# Antibody Fv designs against an ArsR family transcriptional regulator from Actinomycetes

Target sequence: MDESHLLAVVNARHLVDDLQTIRRGWESKITARRNSAVHRVADLLIKHPVINAQLVSDQLHIAIGNVYRYLDPLVEARIIVELTDQGRNRAWRSPEVLSALDAFTERAGRRALFA

Starting heavy chain (HC) and light chain (LC), each numbered sequentially: VH: QVQLVQSGGEVKKPGASVKVSCKASGYTDTDHSISWVRQAPGQGLEWMGWIGFDGGKTNYEQKFQGRVTMTTDTSTGTAYMELRSLTSDDTAVYYCARSRNLGSKYNIILFLRVWGQGTTVTVSS VL: DIQLTQSPDSLAVSLGERATINCKSSQSLFDDENGDSMLAWYQQKPGQPPKLLIYWVDLRRSGVPDRFSGSGSGTDFTLTISSLQAEDVAVYYCQQNGNGGSTFGGGTKVDIK

Folding the sequences together gives this model.
Amino acid sequence: MDESHLLAVVNARHLVDDLQTIRRGWESKITARRNSAVHRVADLLIKHPVINAQLVSDQLHIAIGNVYRYLDPLVEARIIVELTDQGRNRAWRSPEVLSALDAFTERAGRRALFA
Amino acid sequence: QVQLVQSGGEVKKPGASVKVSCKASGYTDTDHSISWVRQAPGQGLEWMGWIGFDGGKTNYEQKFQGRVTMTTDTSTGTAYMELRSLTSDDTAVYYCARSRNLGSKYNIILFLRVWGQGTTVTVSS
Amino acid sequence: DIQLTQSPDSLAVSLGERATINCKSSQSLFDDENGDSMLAWYQQKPGQPPKLLIYWVDLRRSGVPDRFSGSGSGTDFTLTISSLQAEDVAVYYCQQNGNGGSTFGGGTKVDIK
Repeated sequence: MDESHLLAVVNARHLVDDLQTIRRGWESKITARRNSAVHRVADLLIKHPVINAQLVSDQLHIAIGNVYRYLDPLVEARIIVELTDQGRNRAWRSPEVLSALDAFTERAGRRALFA
Repeated sequence: QVQLVQSGGEVKKPGASVKVSCKASGYTDTDHSISWVRQAPGQGLEWMGWIGFDGGKTNYEQKFQGRVTMTTDTSTGTAYMELRSLTSDDTAVYYCARSRNLGSKYNIILFLRVWGQGTTVTVSS
Repeated sequence: DIQLTQSPDSLAVSLGERATINCKSSQSLFDDENGDSMLAWYQQKPGQPPKLLIYWVDLRRSGVPDRFSGSGSGTDFTLTISSLQAEDVAVYYCQQNGNGGSTFGGGTKVDIK
């Protein structure tokens, strides 16, 4: 295994640590019951930092009309923010997860400059 | 943060009408609904109805059907509630309150997160 | 029509003790598809508008102290203040949302004993 392969593994591990820290931080902000689908939507956001009602419905097997009740506490906690001007196709994003992905991309780009 | 500022208090005679305004700061076009809630002196809260901020859909409590009209002016971010044929029983503080348009046509969500300061309407002869 | 009955009408509790407020619905508020009910709790102090504390039965609004908690299902719901503080003296209202409309309970006045 060469040096560039080892550095890629370290960078990926750092991203995983960042995402785990973000998800753990949400636990103090989410006051929903432990069996609520709010927690499953939070988990989904780690993998899909931009969501809409259809994606949540498909991934979590929740009736599409009921997705909004699980978004409500996440909007209240500022874990997600609605994208403006989406018309009929409303979407939400996680600023924290997107920021972690941006930081990962910057670290990967910086390594490329040193390679 | 959104704030709701209501028009000033009014004194009316029986049979008159009153129109209360509710202006939102930080308003965005169609994301919100406005409910109107009143409270007679020493009494509890009474929900009167709601209007979607696009101005097209209303739902009035049965008690007020035919006497109340709720409207919006999206260009100014202002909601209005007009109550007609006033009696002394309509003496109350009238609140506007805002909920997110977070839901579908089958699941209207009316959790009232932002409240105006209230408008006192006194109906006396 | 869904009616909400709060009990007691008034309650006096010593500082630091638990206050318990009940709200009973004339019909089940349980949503079979999601297991949640559209039930909220508000606090109102004299001369002030109401303030949302709890929504979806047990979700605390951002900035609400953790001594406030909601619970219940079906027709029976409870607001609990685990350690009453002087600033908690107020009237508390439950609210349901159904069929495109809303109903408030009659209120419960909480005072310091």

All structures and binding effects were computational predictions, not measurements.

## Design 1: HC p.Leu102Lys, HC p.Gly103Phe, LC p.Asn34Val

Predicted binding was weaker than for the starting reference, and no reliable pose emerged. In CDR-H3, Leu102 had rested against target Tyr68 and Asp72, with Gly103 grazing Tyr68 and Arg90. In CDR-L1, valine could not reproduce the side-chain polarity of Asn34, which had hydrogen-bonded to target Tyr70.

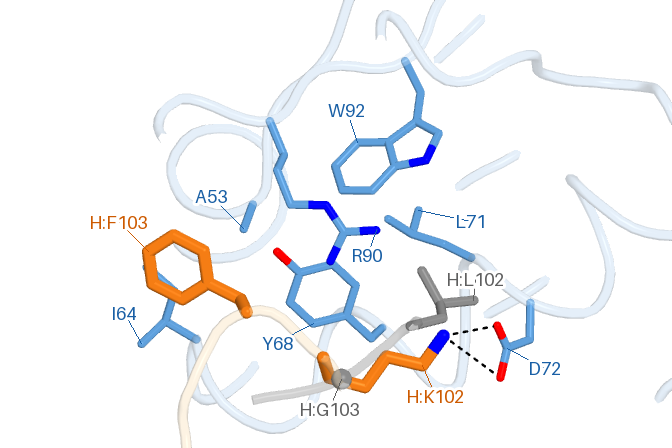
HC p.Leu102Lys and p.Gly103Phe near target Tyr68, Asp72 and Arg90, with old side chains gray, new ones orange and target residues blue. Only one of the repeated predictions is pictured each time, with dashes for its possible hydrogen bonds; some don't hold up in repeat predictions, and the text doesn't count them.

## Design 2: HC p.Leu102Trp, HC p.Ser104Asp, HC p.Asn107Tyr, HC p.Arg113His

These CDR-H3 mutations gave a predicted loss and an uncertain pose. Arg113 had formed salt bridges with target Asp72 and Glu76, which a mostly neutral histidine would replace poorly. Ser104 and Asn107 had been marginal contacts, and the effect of enlarging Leu102 could not be separated.

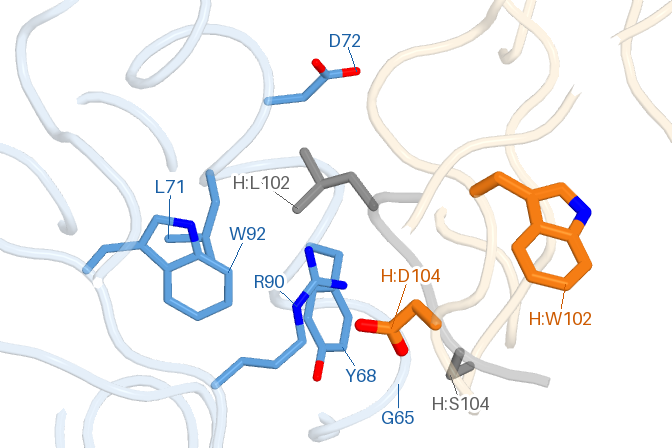
HC p.Leu102Trp and p.Ser104Asp, overlaid on the reference pose near target Gly65, Tyr68 and Asp72.

## Design 3: LC p.Gly35Trp, LC p.Asp36Tyr, LC p.Met38Gln, LC p.Leu59Tyr

The modelled interaction got weaker, leaving no dependable pose. Asp36 had lain against target Arg69, and Leu59 in CDR-L2 against Thr31, Ala32 and Pro73. Gly35 and Met38 had lacked stable contacts, and the contacts did not reveal which mutation mattered.

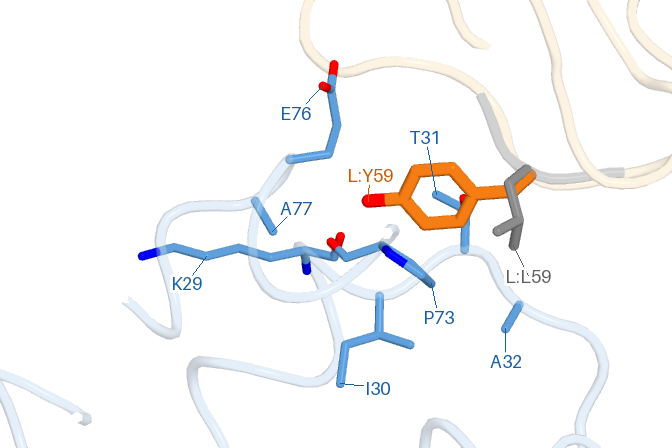
LC p.Leu59Tyr, overlaid on the reference pose near target Thr31, Ala32 and Pro73.

## Design 4: HC p.Asn107Asp, HC p.Phe111Ser, HC p.Arg113Asn, LC p.Asn34Phe

This design was predicted to bind worse and could not be placed confidently. Asn107 and Phe111 had only brushed the target. Likelier causes were removing the Arg113 charge from target Asp72 and Glu76, or the polar Asn34 side chain from target Tyr70.

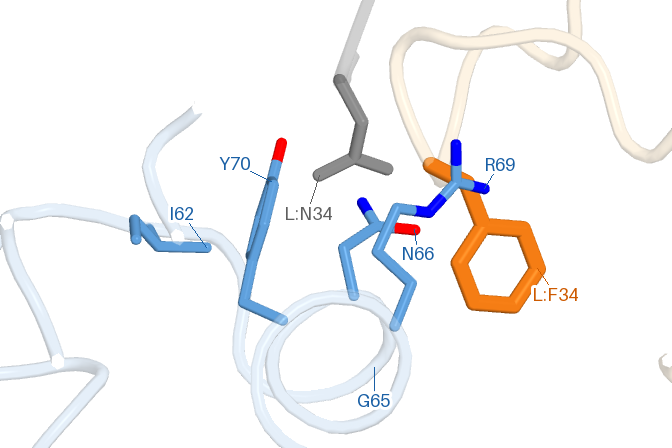
LC p.Asn34Phe, overlaid on the reference pose near target Asn66, Arg69 and Tyr70.

## Design 5: HC p.Phe111Leu, HC p.Arg113Asn, LC p.Glu33Asn, LC p.Arg61Ser

A predicted loss followed, with the pose unresolved. Phe111 and Glu33 had been peripheral, but both arginines had paired with target Glu76, and Arg113 also with Asp72. Neutral replacements probably left this acidic patch short of counter-charge.

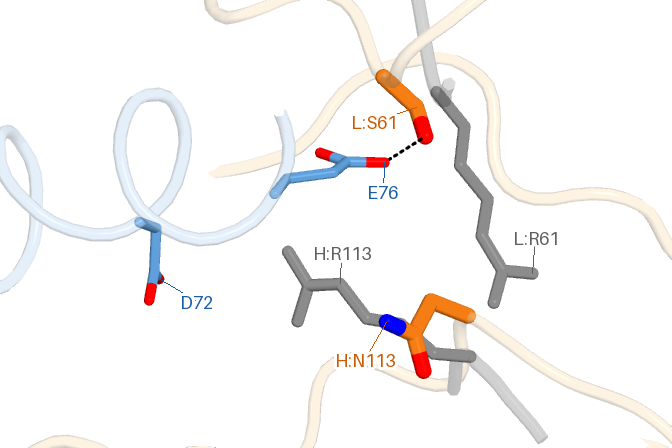
HC p.Arg113Asn and LC p.Arg61Ser beside target Asp72 and Glu76.

## Design 6: HC p.Leu102Met, HC p.Gly103Leu, LC p.Asp58Lys

Predicted binding weakened, and no convincing pose was found. Asp58 in CDR-L2 had touched target Arg33, so lysine may have introduced repulsion. Methionine kept position 102 hydrophobic, while replacing Gly103 may have restricted the loop.

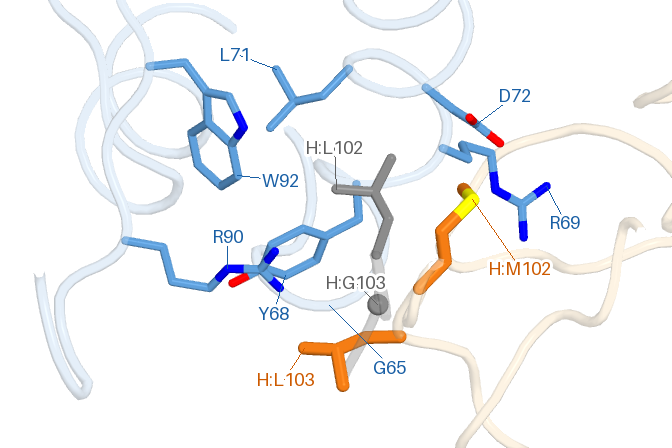
HC p.Leu102Met and p.Gly103Leu, overlaid on the reference pose near target Tyr68, Asp72 and Arg90.

## Design 7: HC p.Ser104Gly, LC p.Gly35Asn

The pair was predicted to bind worse, without a trustworthy pose. Ser104 had only skimmed target Gly65 and Tyr68, and Gly35 had no persistent partner, so the contacts did not explain the result.

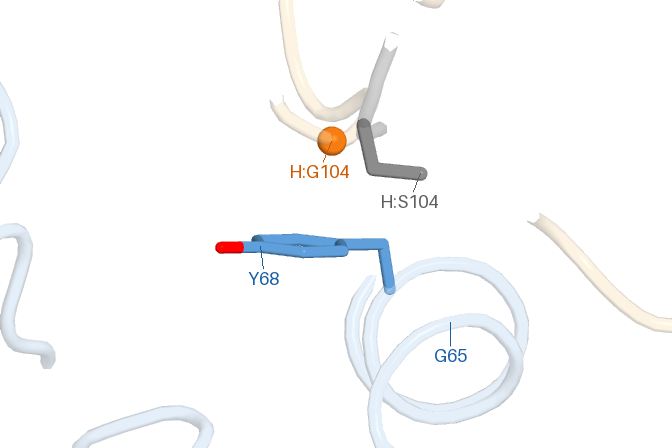
HC p.Ser104Gly beside target Gly65 and Tyr68.

## Design 8: HC p.Asn101Arg, LC p.Asp58Pro

Here the modelled interaction was weaker and its geometry uncertain. Asn101 had made a backbone hydrogen bond with target Arg90, where another arginine could be repelled. Proline removed the acid beside target Arg33 and may have strained CDR-L2.

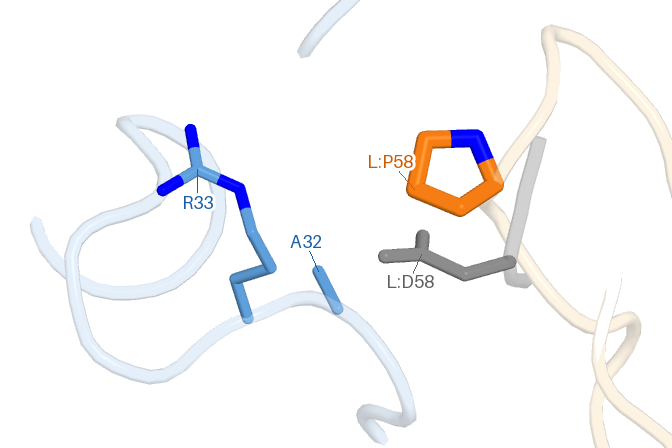
LC p.Asp58Pro beside target Ala32 and Arg33.

## Design 9: HC p.Arg100Glu, LC p.Asn34Tyr, LC p.Asp36Trp, LC p.Leu59Lys

The outcome was a predicted loss with no settled pose. Arg100 had touched target Val75 and paired with Asp72 and Glu76, making its charge reversal a plausible cause. The LC mutations also altered residues contacting target Tyr70, Arg69 and Pro73, respectively.

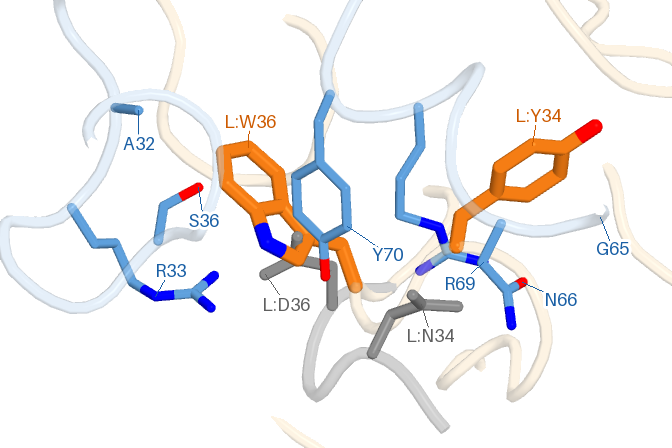
LC p.Asn34Tyr and p.Asp36Trp, overlaid on the reference pose near target Asn66, Arg69 and Tyr70.

## Design 10: HC p.Gly103Glu, HC p.Arg113Tyr, LC p.Asp31Ser, LC p.Gly35Trp

Predicted binding fell, and the pose was unreliable. The glycines had made little contact, but neutral residues could not preserve the salt bridges from HC Arg113 to target Asp72 and Glu76, or from LC Asp31 to target Arg69.

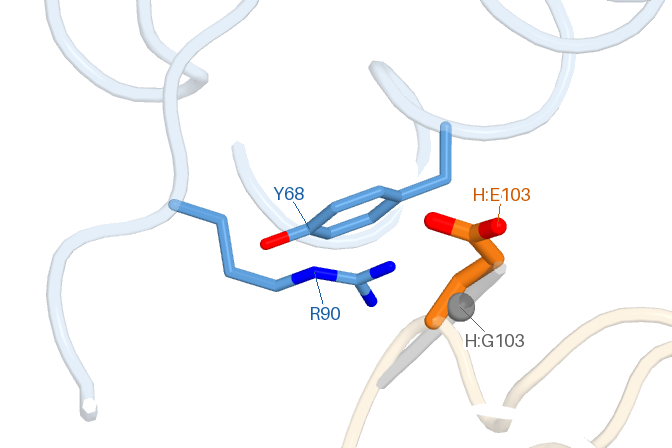
HC p.Gly103Glu, overlaid on the reference pose near target Tyr68 and Arg90.

## Design 11: HC p.Asp31Asn, LC p.Arg60Trp

Predicted binding was stronger, and this design became the reference. In CDR-H1, Asp31 had sat close to the like-charged target Glu82, whereas Asn31 hydrogen-bonded to it. In CDR-L2, Trp60 kept the backbone hydrogen bond to target Thr31 and added packing against Thr31, Ala32 and Arg33. Relieved repulsion and a broader contact surface may both have helped.

Elsewhere, LC Asp36 gained a backbone hydrogen bond to target Asn66, while LC Tyr55 and Ser62 lost contacts with target Glu76.

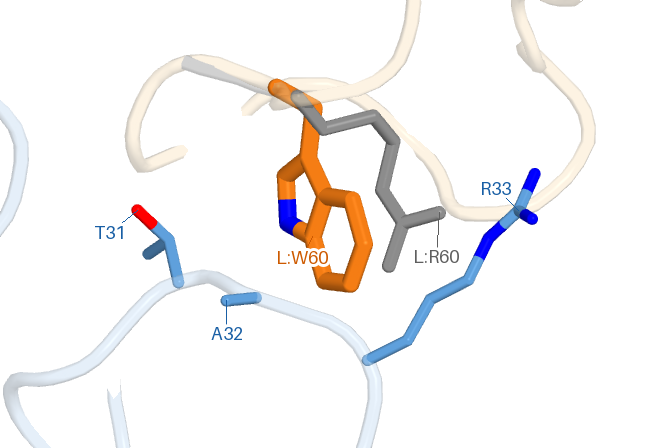
LC p.Arg60Trp beside target Thr31, Ala32 and Arg33, with the previous binder overlaid on the new pose.

## Design 12: HC p.Asn101Asp, HC p.Leu102Trp, LC p.Asp36Trp

A predicted gain made this the new reference. Leu102 had contacted target Tyr68, Asp72 and Trp92; tryptophan also reached Leu71 and Val75, plausibly covering this largely hydrophobic patch better. Asp101 retained the backbone hydrogen bond to target Arg90 and placed a complementary charge nearby. Trp36 exchanged a bond to target Asn66 and a salt bridge with Arg69 for packing on Arg69 and a hydrogen bond to Tyr70.

HC Ile109 now met target Tyr68, LC Asp58 paired with Arg33, and LC Ser62 regained Glu76, although HC Gly103 lost its bond to Arg90. Both tryptophans had appeared in designs predicted to be weaker, suggesting that accompanying mutations mattered.

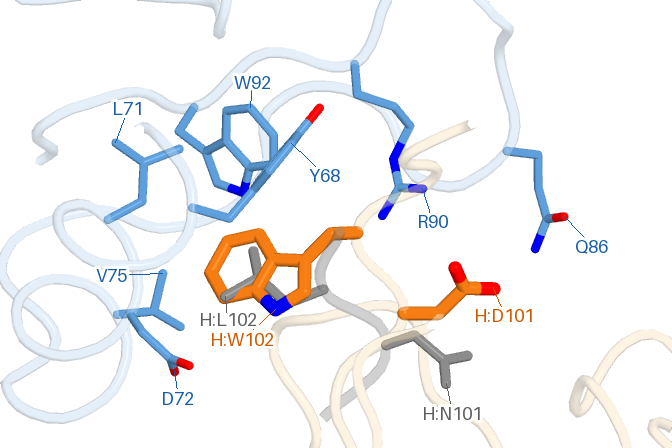
HC p.Leu102Trp and p.Asn101Asp among target Tyr68, Leu71, Val75, Arg90 and Trp92.

## Design 13: LC p.Glu33Lys, LC p.Gly35Asp, LC p.Tyr55Arg, LC p.Asp58Glu

The modelled interaction got stronger, and all four mutations were carried forward. Framework Tyr55 had simply rested on target Asp72, whereas Arg55 formed salt bridges with Asp72 and Glu76. It appeared to take over from the heavy chain, as HC Arg113 lost both pairings and HC Arg100 lost Asp72.

Asp35 hydrogen-bonded to target Asn66, which glycine had scarcely reached. Glu58 preserved salt bridges with target Arg33 and Arg69, and position 33 stayed peripheral. No mutation could be credited alone.

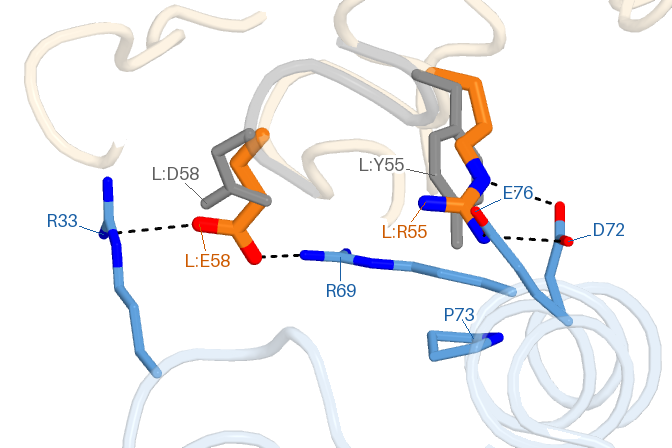
LC p.Tyr55Arg and p.Asp58Glu with target Arg33, Arg69, Asp72 and Glu76.

## Design 14: HC p.Ser104Asp, LC p.Asn34Tyr

This design was predicted to bind worse than the reference. Asp104 lost the contact serine had made with target Tyr68. Tyr34 reached Tyr68 but gave up packing on Gly65 and a backbone hydrogen bond to Asn66.

HC Asp101 lost its salt bridge to target Arg90, and HC Tyr106 and Ile109 left Ile64 and Tyr68, respectively. These losses apparently outweighed new contacts from HC Asn31, Trp102 and Gly103.

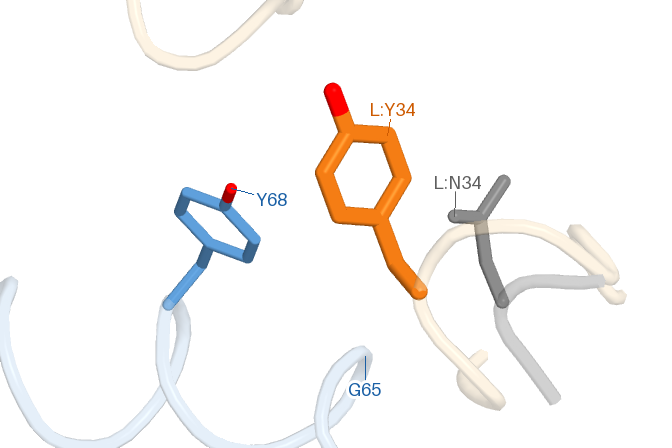
LC p.Asn34Tyr beside target Gly65 and Tyr68, with the previous binder overlaid on the new pose.

## Design 15: HC p.Arg100Thr, HC p.Asn107Asp, HC p.Phe111Tyr, LC p.Asp35His

Predicted binding was much weaker, with no credible pose. Arg100 had packed against target Val75 and Asp35 had hydrogen-bonded to target Asn66, while Asn107 and Phe111 were marginal. Shortening the arginine and replacing the acid may have loosened both loops.

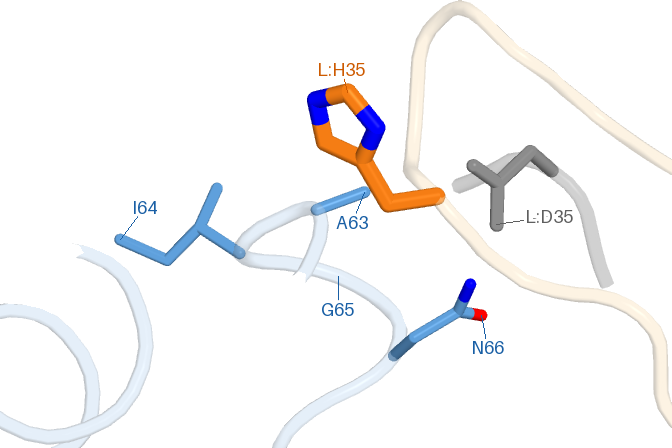
LC p.Asp35His, overlaid on the reference pose near target Ala63, Gly65 and Asn66.

## Final design and target preferences

Design 13 was the best overall. It was predicted to bind far better than the start, with a moderately confident interface.

Final sequences: VH: QVQLVQSGGEVKKPGASVKVSCKASGYTDTNHSISWVRQAPGQGLEWMGWIGFDGGKTNYEQKFQGRVTMTTDTSTGTAYMELRSLTSDDTAVYYCARSRDWGSKYNIILFLRVWGQGTTVTVSS VL: DIQLTQSPDSLAVSLGERATINCKSSQSLFDDKNDWSMLAWYQQKPGQPPKLLIRWVELWRSGVPDRFSGSGSGTDFTLTISSLQAEDVAVYYCQQNGNGGSTFGGGTKVDIK

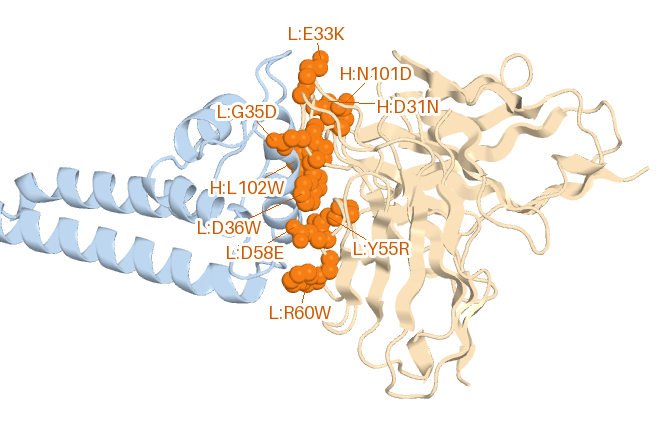
The final complex, with the target pale blue, the binder pale orange and mutated side chains as orange spheres.

The predictions favored a large aromatic at HC 102 against target Tyr68, Leu71, Val75 and Trp92, and another at LC 60 against target Thr31 to Arg33. They favored arginines at LC 55 and 61 for target Asp72 and Glu76, and acids at HC 101 for target Arg90 and LC 58 for target Arg33 and Arg69. Small polar residues suited LC 34 and 35 near target Asn66, as did a neutral amide at HC 31. HC Arg100 and LC Trp36, Trp56 and Leu59 supplied further packing.

The predictions argued against placing like charges together, stripping positive charge from the acidic patch, or putting hydrophobic or aromatic residues at LC 34. Because every design combined mutations, these preferences remained inferences.